# Editing a nanobody against an Asgard CRM domain-containing protein

Target, a CRM domain-containing protein from the Asgard group: MSYNIDKIRHESPKIRIGKRGITENVIHEIKNVLKKDRALKIKCLQVVPSESIRAIAANISKLTDSRVVEIRGKTIILAL

Starting nanobody (VHH): EVQLVESGGGLVQPGGSLRLSCAASGFFLNFYYTSWVRQAPGKGLEWIGRITLLGSTNYNPSLKSLVTISRDNSKNTLYLQMNSLRAEDTATYYCATSLDSSTSISAFKYWGQGTTVTVSS

The site on the target combines two loop segments, G18 to I22 and V47 to P49, with a helical surface carrying E51, S52, A55, I56, N59 and L63. Numbering runs sequentially along each chain and follows no antibody scheme. All structures and binding outcomes here are computed, not measured. Each mutant is built on, and compared with, the working design, meaning the best one so far.

## F31Q

Q: What happens when glutamine replaces binder F31, in CDR1?

A: F31Q is predicted to weaken binding greatly. The phenylalanine nestles among target K19, G21, V48, P49 and I56, whereas the mutant has no reliable binding pose. A polar amide probably cannot replace a ring in this largely nonpolar spot.

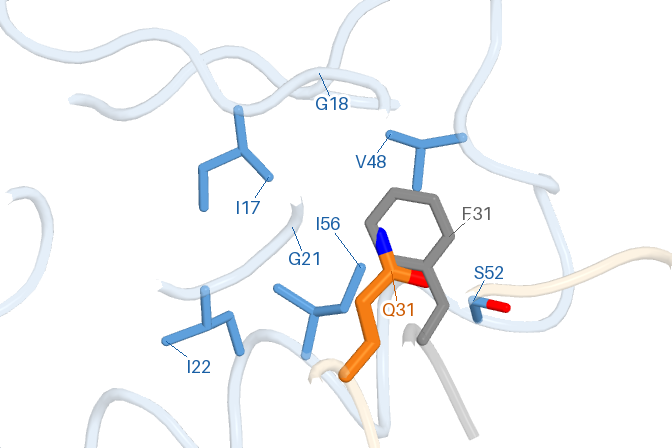
F31Q, with the old side chain gray, the new one orange, and target residues including G21, V48 and I56 blue. Only one of the repeated predictions is pictured each time, with dashes for its possible hydrogen bonds; the text goes by what most predictions agree on, which may be fewer bonds.

## Y33L

Q: How does leucine fare in place of binder Y33, in CDR1?

A: Y33L ranks far lower. The tyrosine rests against target N59 and hydrogen-bonds to it. Leucine has neither ring nor hydroxyl, which may be why the mutant cannot be placed with confidence.

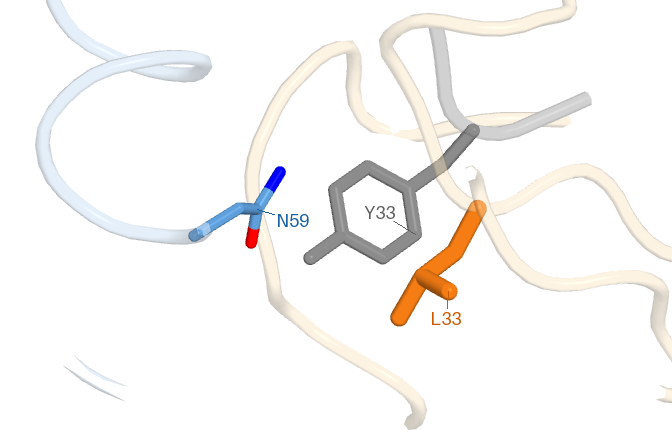
Y33L beside target N59.

## L99A and I105P

Q: What do the CDR3 edits L99A and I105P do together?

A: The pair is predicted to strengthen binding, and both edits enter the working design. Binder L99 only grazes target E51 and A55, while A99 sits against E51. Position 105 makes no lasting contact before or after.

Nearby, binder Y32, L54 and K109 gain contacts with target P49, N59 and E51, respectively. Binder L53 loses target N59, L54 loses target T23, and Y110 loses its hydrogen bond to target E51. Alanine may make room, or proline may stiffen the loop, but neither edit can be credited alone.

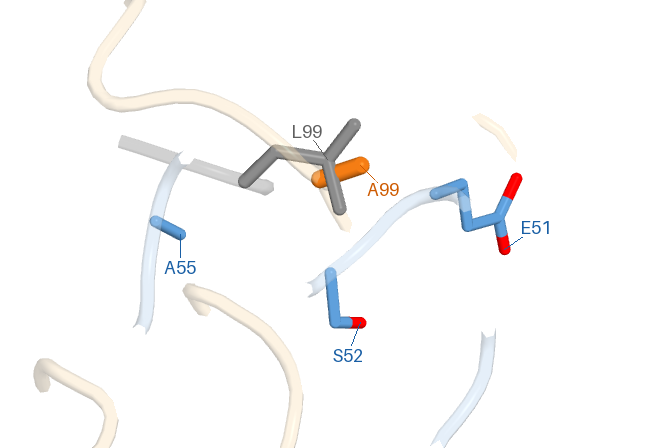
L99A near target E51, S52 and A55.

## N30D and A99W

Q: What follows from combining N30D in CDR1 with A99W in CDR3?

A: The calculation strongly disfavors this mutant, and the pose changes. Binder N30 hydrogen-bonds to the backbone of target K19 and R20, whereas D30 makes a backbone hydrogen bond with target N59. Residue 99 moves from target E51 to G21, V47, V48 and P49. The added charge, the added bulk or both may upset the earlier fit.

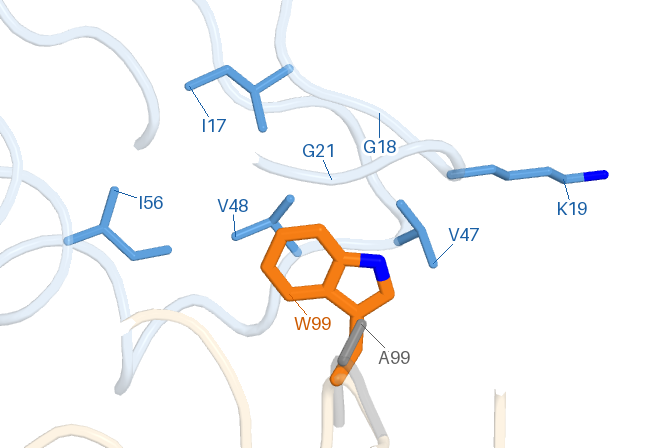
A99W near target G21, V47 and V48, with the old binder laid onto the new pose.

## Y33K

Q: How does a lysine at binder position 33 compare?

A: Y33K ranks lower. Tyrosine lies against target A55 and hydrogen-bonds to N59, but lysine holds no steady contact, and binder K109 also loses target E51. A flexible, charged chain seems a poor substitute for the rigid ring.

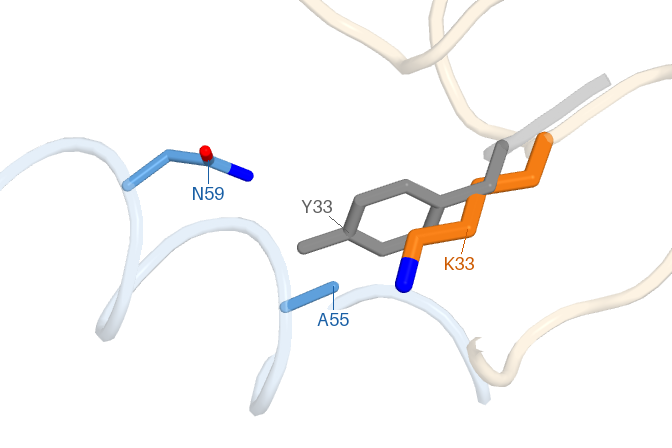
Y33K beside target A55 and N59.

## A107T

Q: What is the effect of A107T, in CDR3?

A: It ranks about the same and is not kept. Neither residue steadily touches the target, which probably explains the tolerance, although binder L54 loses its contact with target N59.

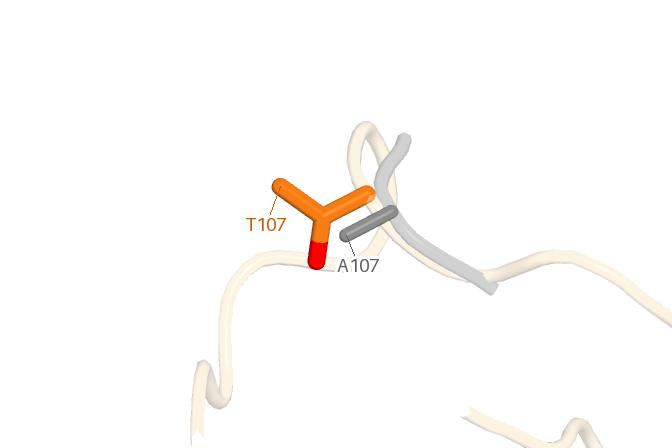
A107T, with no target residue close enough to draw.

## F31Y and L53W

Q: How does F31Y fare alongside L53W, in CDR2?

A: The pair is predicted to weaken binding sharply. Binder F31 normally fills its niche and makes a backbone hydrogen bond with target S52, while L53 leans on target A55 and I56. The mutant finds no dependable pose. Both edits add bulk, so crowding is plausible at either position.

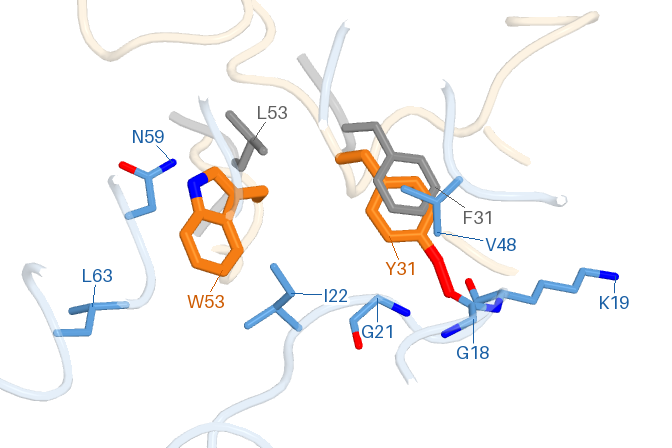
F31Y and L53W among target K19, G21, I22, V48 and N59.

## L53F

Q: What does phenylalanine do at binder position 53?

A: L53F is disfavored by the calculation. The ring keeps leucine's contacts with target A55 and I56 and adds I22, but binder L54 loses target N59 and binder K109 loses target E51. The larger side chain may gain its contact at the expense of others.

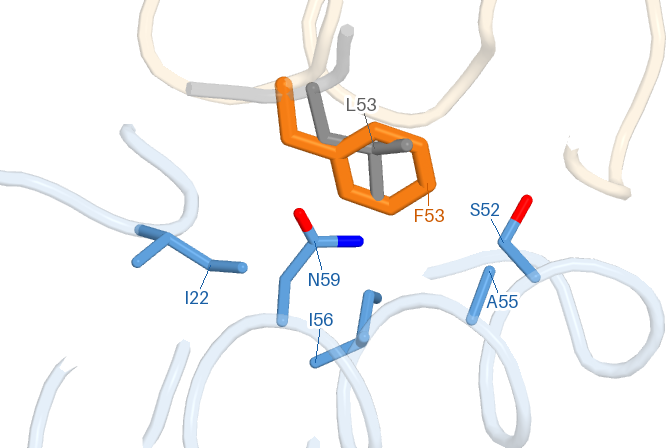
L53F near target I22, A55, I56 and N59.

## L54I

Q: What happens when binder L54, in CDR2, becomes its isomer isoleucine?

A: L54I is predicted to strengthen binding greatly and joins the working design. Both residues touch target I22, N59 and L63, so the contacts alone do not explain the gain. Isoleucine branches closer to the backbone and may fit this mostly hydrophobic patch more snugly.

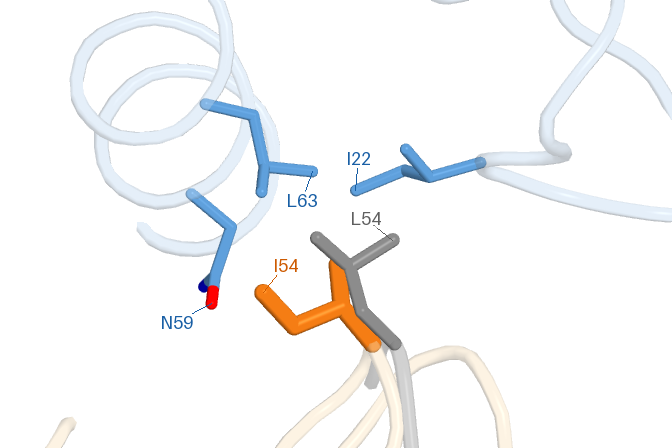
L54I beside target I22, N59 and L63.

## I54L and A99L

Q: What if binder positions 54 and 99 both return to leucine?

A: The mutant ranks lower. Residue 54 trades target N59 for T23, residue 99 still touches target E51, and binder L53 gains target I22. Undoing L54I could account for the drop, so the effect of A99L is unclear.

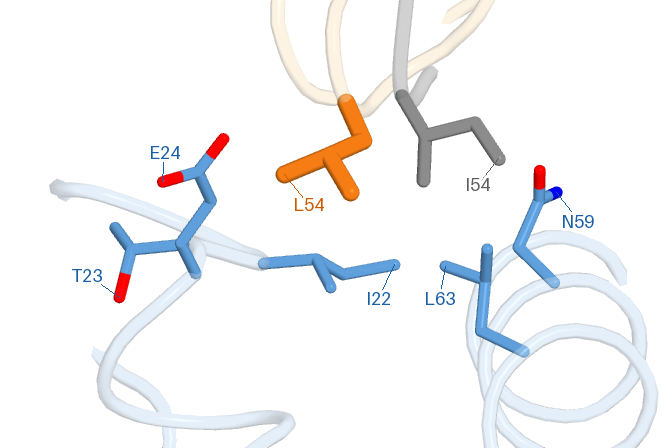
I54L near target I22, T23, N59 and L63.

## F31D and L53S

Q: How does the binder respond to the polar pair F31D and L53S?

A: It ranks far lower, and no trustworthy pose emerges. The edits remove the ring lodged between the target's loops and the leucine on target A55 and I56. Lost hydrophobic packing is the likely cause, though each edit's share is unknown.

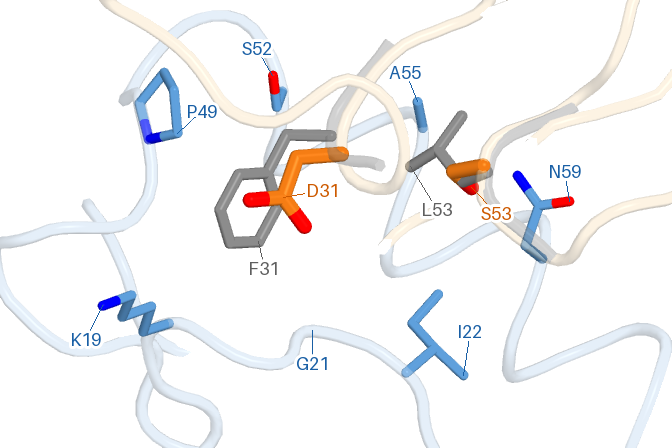
F31D and L53S laid onto the earlier pose, near target K19, G21, P49 and A55.

## F28W and L53F

Q: What comes of pairing F28W, in CDR1, with L53F?

A: The calculation strongly disfavors the pair. Binder F28 rests on target K19 and V47, which W28 only brushes. Binder F53 adds target I22 and S52 to leucine's contacts, while binder F31 loses target I56. L53F alone costs less on an earlier design, hinting that F28W contributes too.

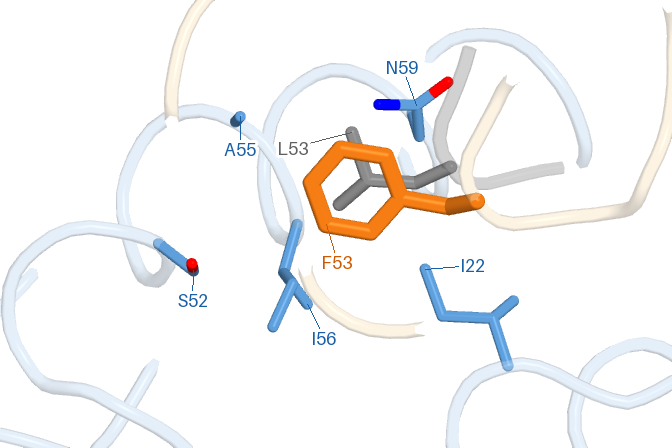
L53F among target I22, S52, A55 and I56.

## Y32N

Q: How does asparagine fare in place of binder Y32, in CDR1?

A: Y32N is predicted to weaken binding severely. Tyrosine lies across target P49 and E51 and hydrogen-bonds to E51, whereas the mutant has no convincing pose. Asparagine can form hydrogen bonds but probably lacks the reach and broad surface.

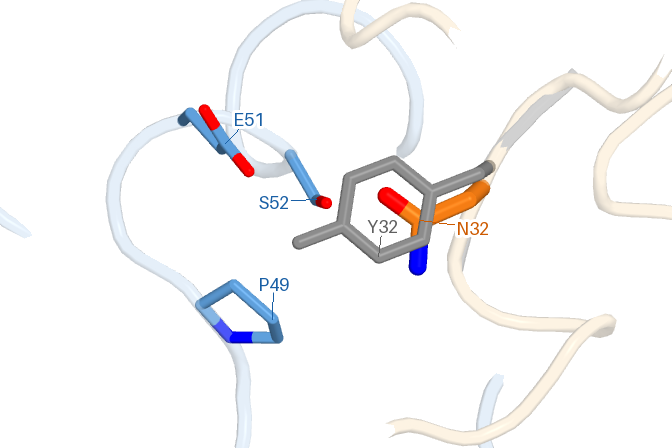
Y32N laid onto the earlier pose, near target P49, E51 and S52.

## Y33I

Q: What does isoleucine do at binder position 33?

A: Y33I ranks far lower. The contact with target A55 and the hydrogen bond to N59 disappear, and binder K109 loses target E51. All three replacements suggest a need for tyrosine's ring, hydroxyl or both, though the contacts do not show why lysine costs least.

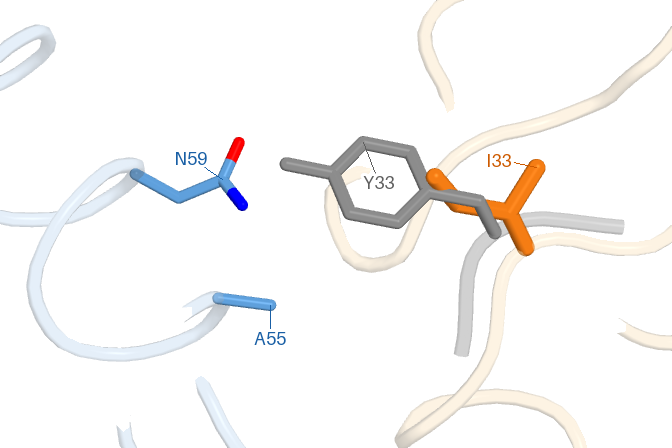
Y33I beside target A55 and N59.

## A99T

Q: How does threonine compare with alanine at binder position 99?

A: A99T leaves predicted binding about unchanged, so alanine stays. Both touch target E51, and there is apparently room for a slightly larger side chain.

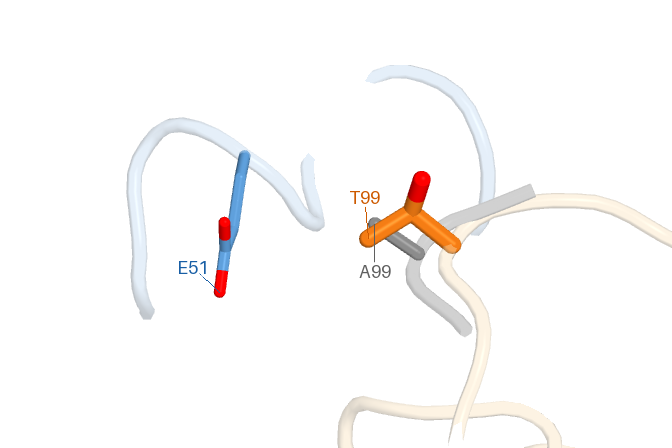
A99T beside target E51.

## Y110F

Q: What happens when Y110F removes a hydroxyl from CDR3?

A: The mutant ranks about level and is not carried forward. Binder Y110 only skims target E51 in the working design, and F110 makes no lasting contact. With its initial hydrogen bond already gone, the hydroxyl seems dispensable.

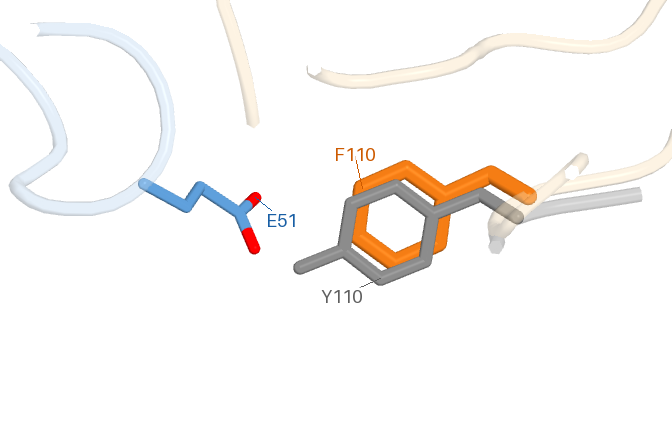
Y110F near target E51.

## N30E

Q: What is the effect of glutamate at binder position 30?

A: N30E is predicted to weaken binding. Asparagine hydrogen-bonds to the backbone of target R20, while glutamate only grazes target K19, R20 and G21. That bond appears to be worth more than a negative charge near this basic loop.

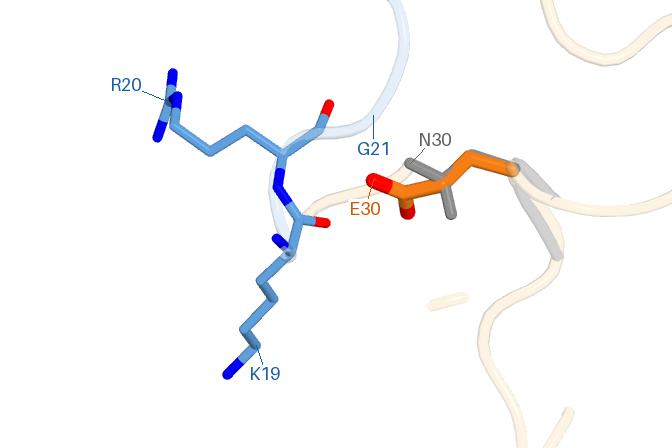
N30E near target K19, R20 and G21.

## F28G and I54L

Q: How do the binder edits F28G and I54L fare together?

A: They rank far lower. Glycine gives up the contacts with target K19 and V47, and residue 54 again swaps target N59 for T23. Binder L53 gains target I22, but binder F31 and K109 lose target I56 and E51, respectively. Because I54L reverses a large gain, the cost of F28G is uncertain.

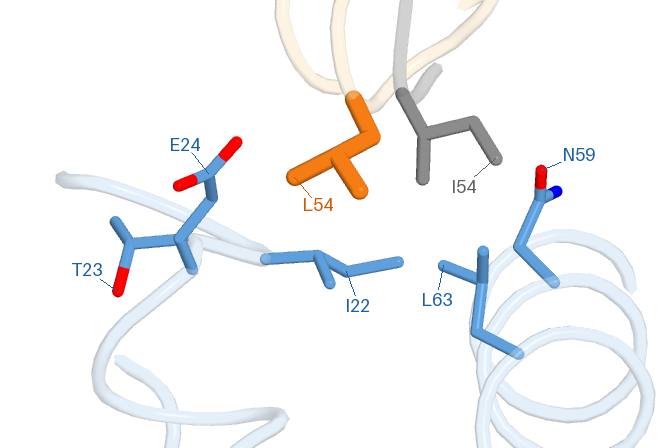
I54L beside target I22, T23, N59 and L63.

## Y32W

Q: What does tryptophan do at binder position 32?

A: Y32W is disfavored by the calculation. It still lies against target P49 and E51 but loses the hydrogen bond to E51. The drop is milder than with Y32N, suggesting that both ring and hydroxyl contribute.

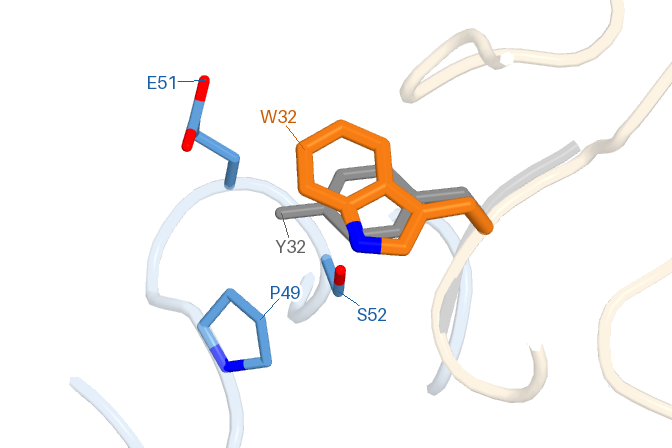
Y32W near target P49, E51 and S52.

## The final design

The best design carries L54I, L99A and I105P. It ranks far higher than the start, and its predicted interface is moderately confident.

Final sequence: EVQLVESGGGLVQPGGSLRLSCAASGFFLNFYYTSWVRQAPGKGLEWIGRITLIGSTNYNPSLKSLVTISRDNSKNTLYLQMNSLRAEDTATYYCATSADSSTSPSAFKYWGQGTTVTVSS

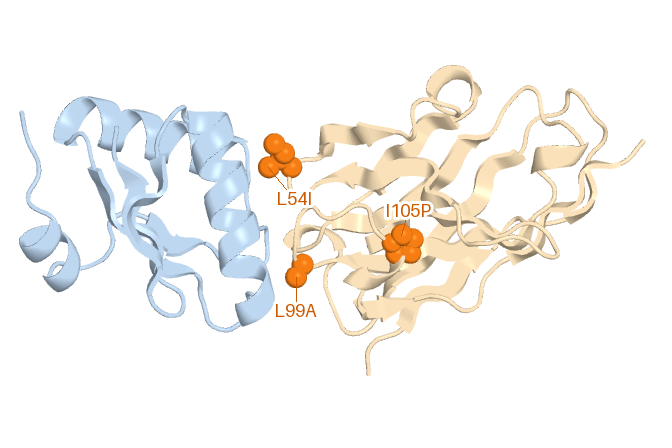
The final complex, with the target pale blue, the binder pale orange, and side chains that differ from the start as orange spheres.

## What this target wants from a binder

The predictions favor an aromatic core in CDR1: F31 between the target's loops and I56, Y32 on target P49 and E51, and Y33 on target A55 and N59, with both tyrosines forming hydrogen bonds. Beside them, binder N30 offers a neutral amide to the backbone of target R20. Binder F28 covers target K19 and V47, though it is never edited alone.

In CDR2, the calculation favors medium-sized aliphatic side chains: L53 on target A55 and I56, and isoleucine over leucine at 54, against target I22, N59 and L63. In CDR3, alanine or threonine suits position 99, beside target E51, which also forms a salt bridge with binder K109. Binder positions 107 and 110 tolerate modest edits.

The predictions argue against a polar residue at binder position 31, replacing the tyrosine at 32 or 33, an acidic residue at 30 and extra bulk at 53.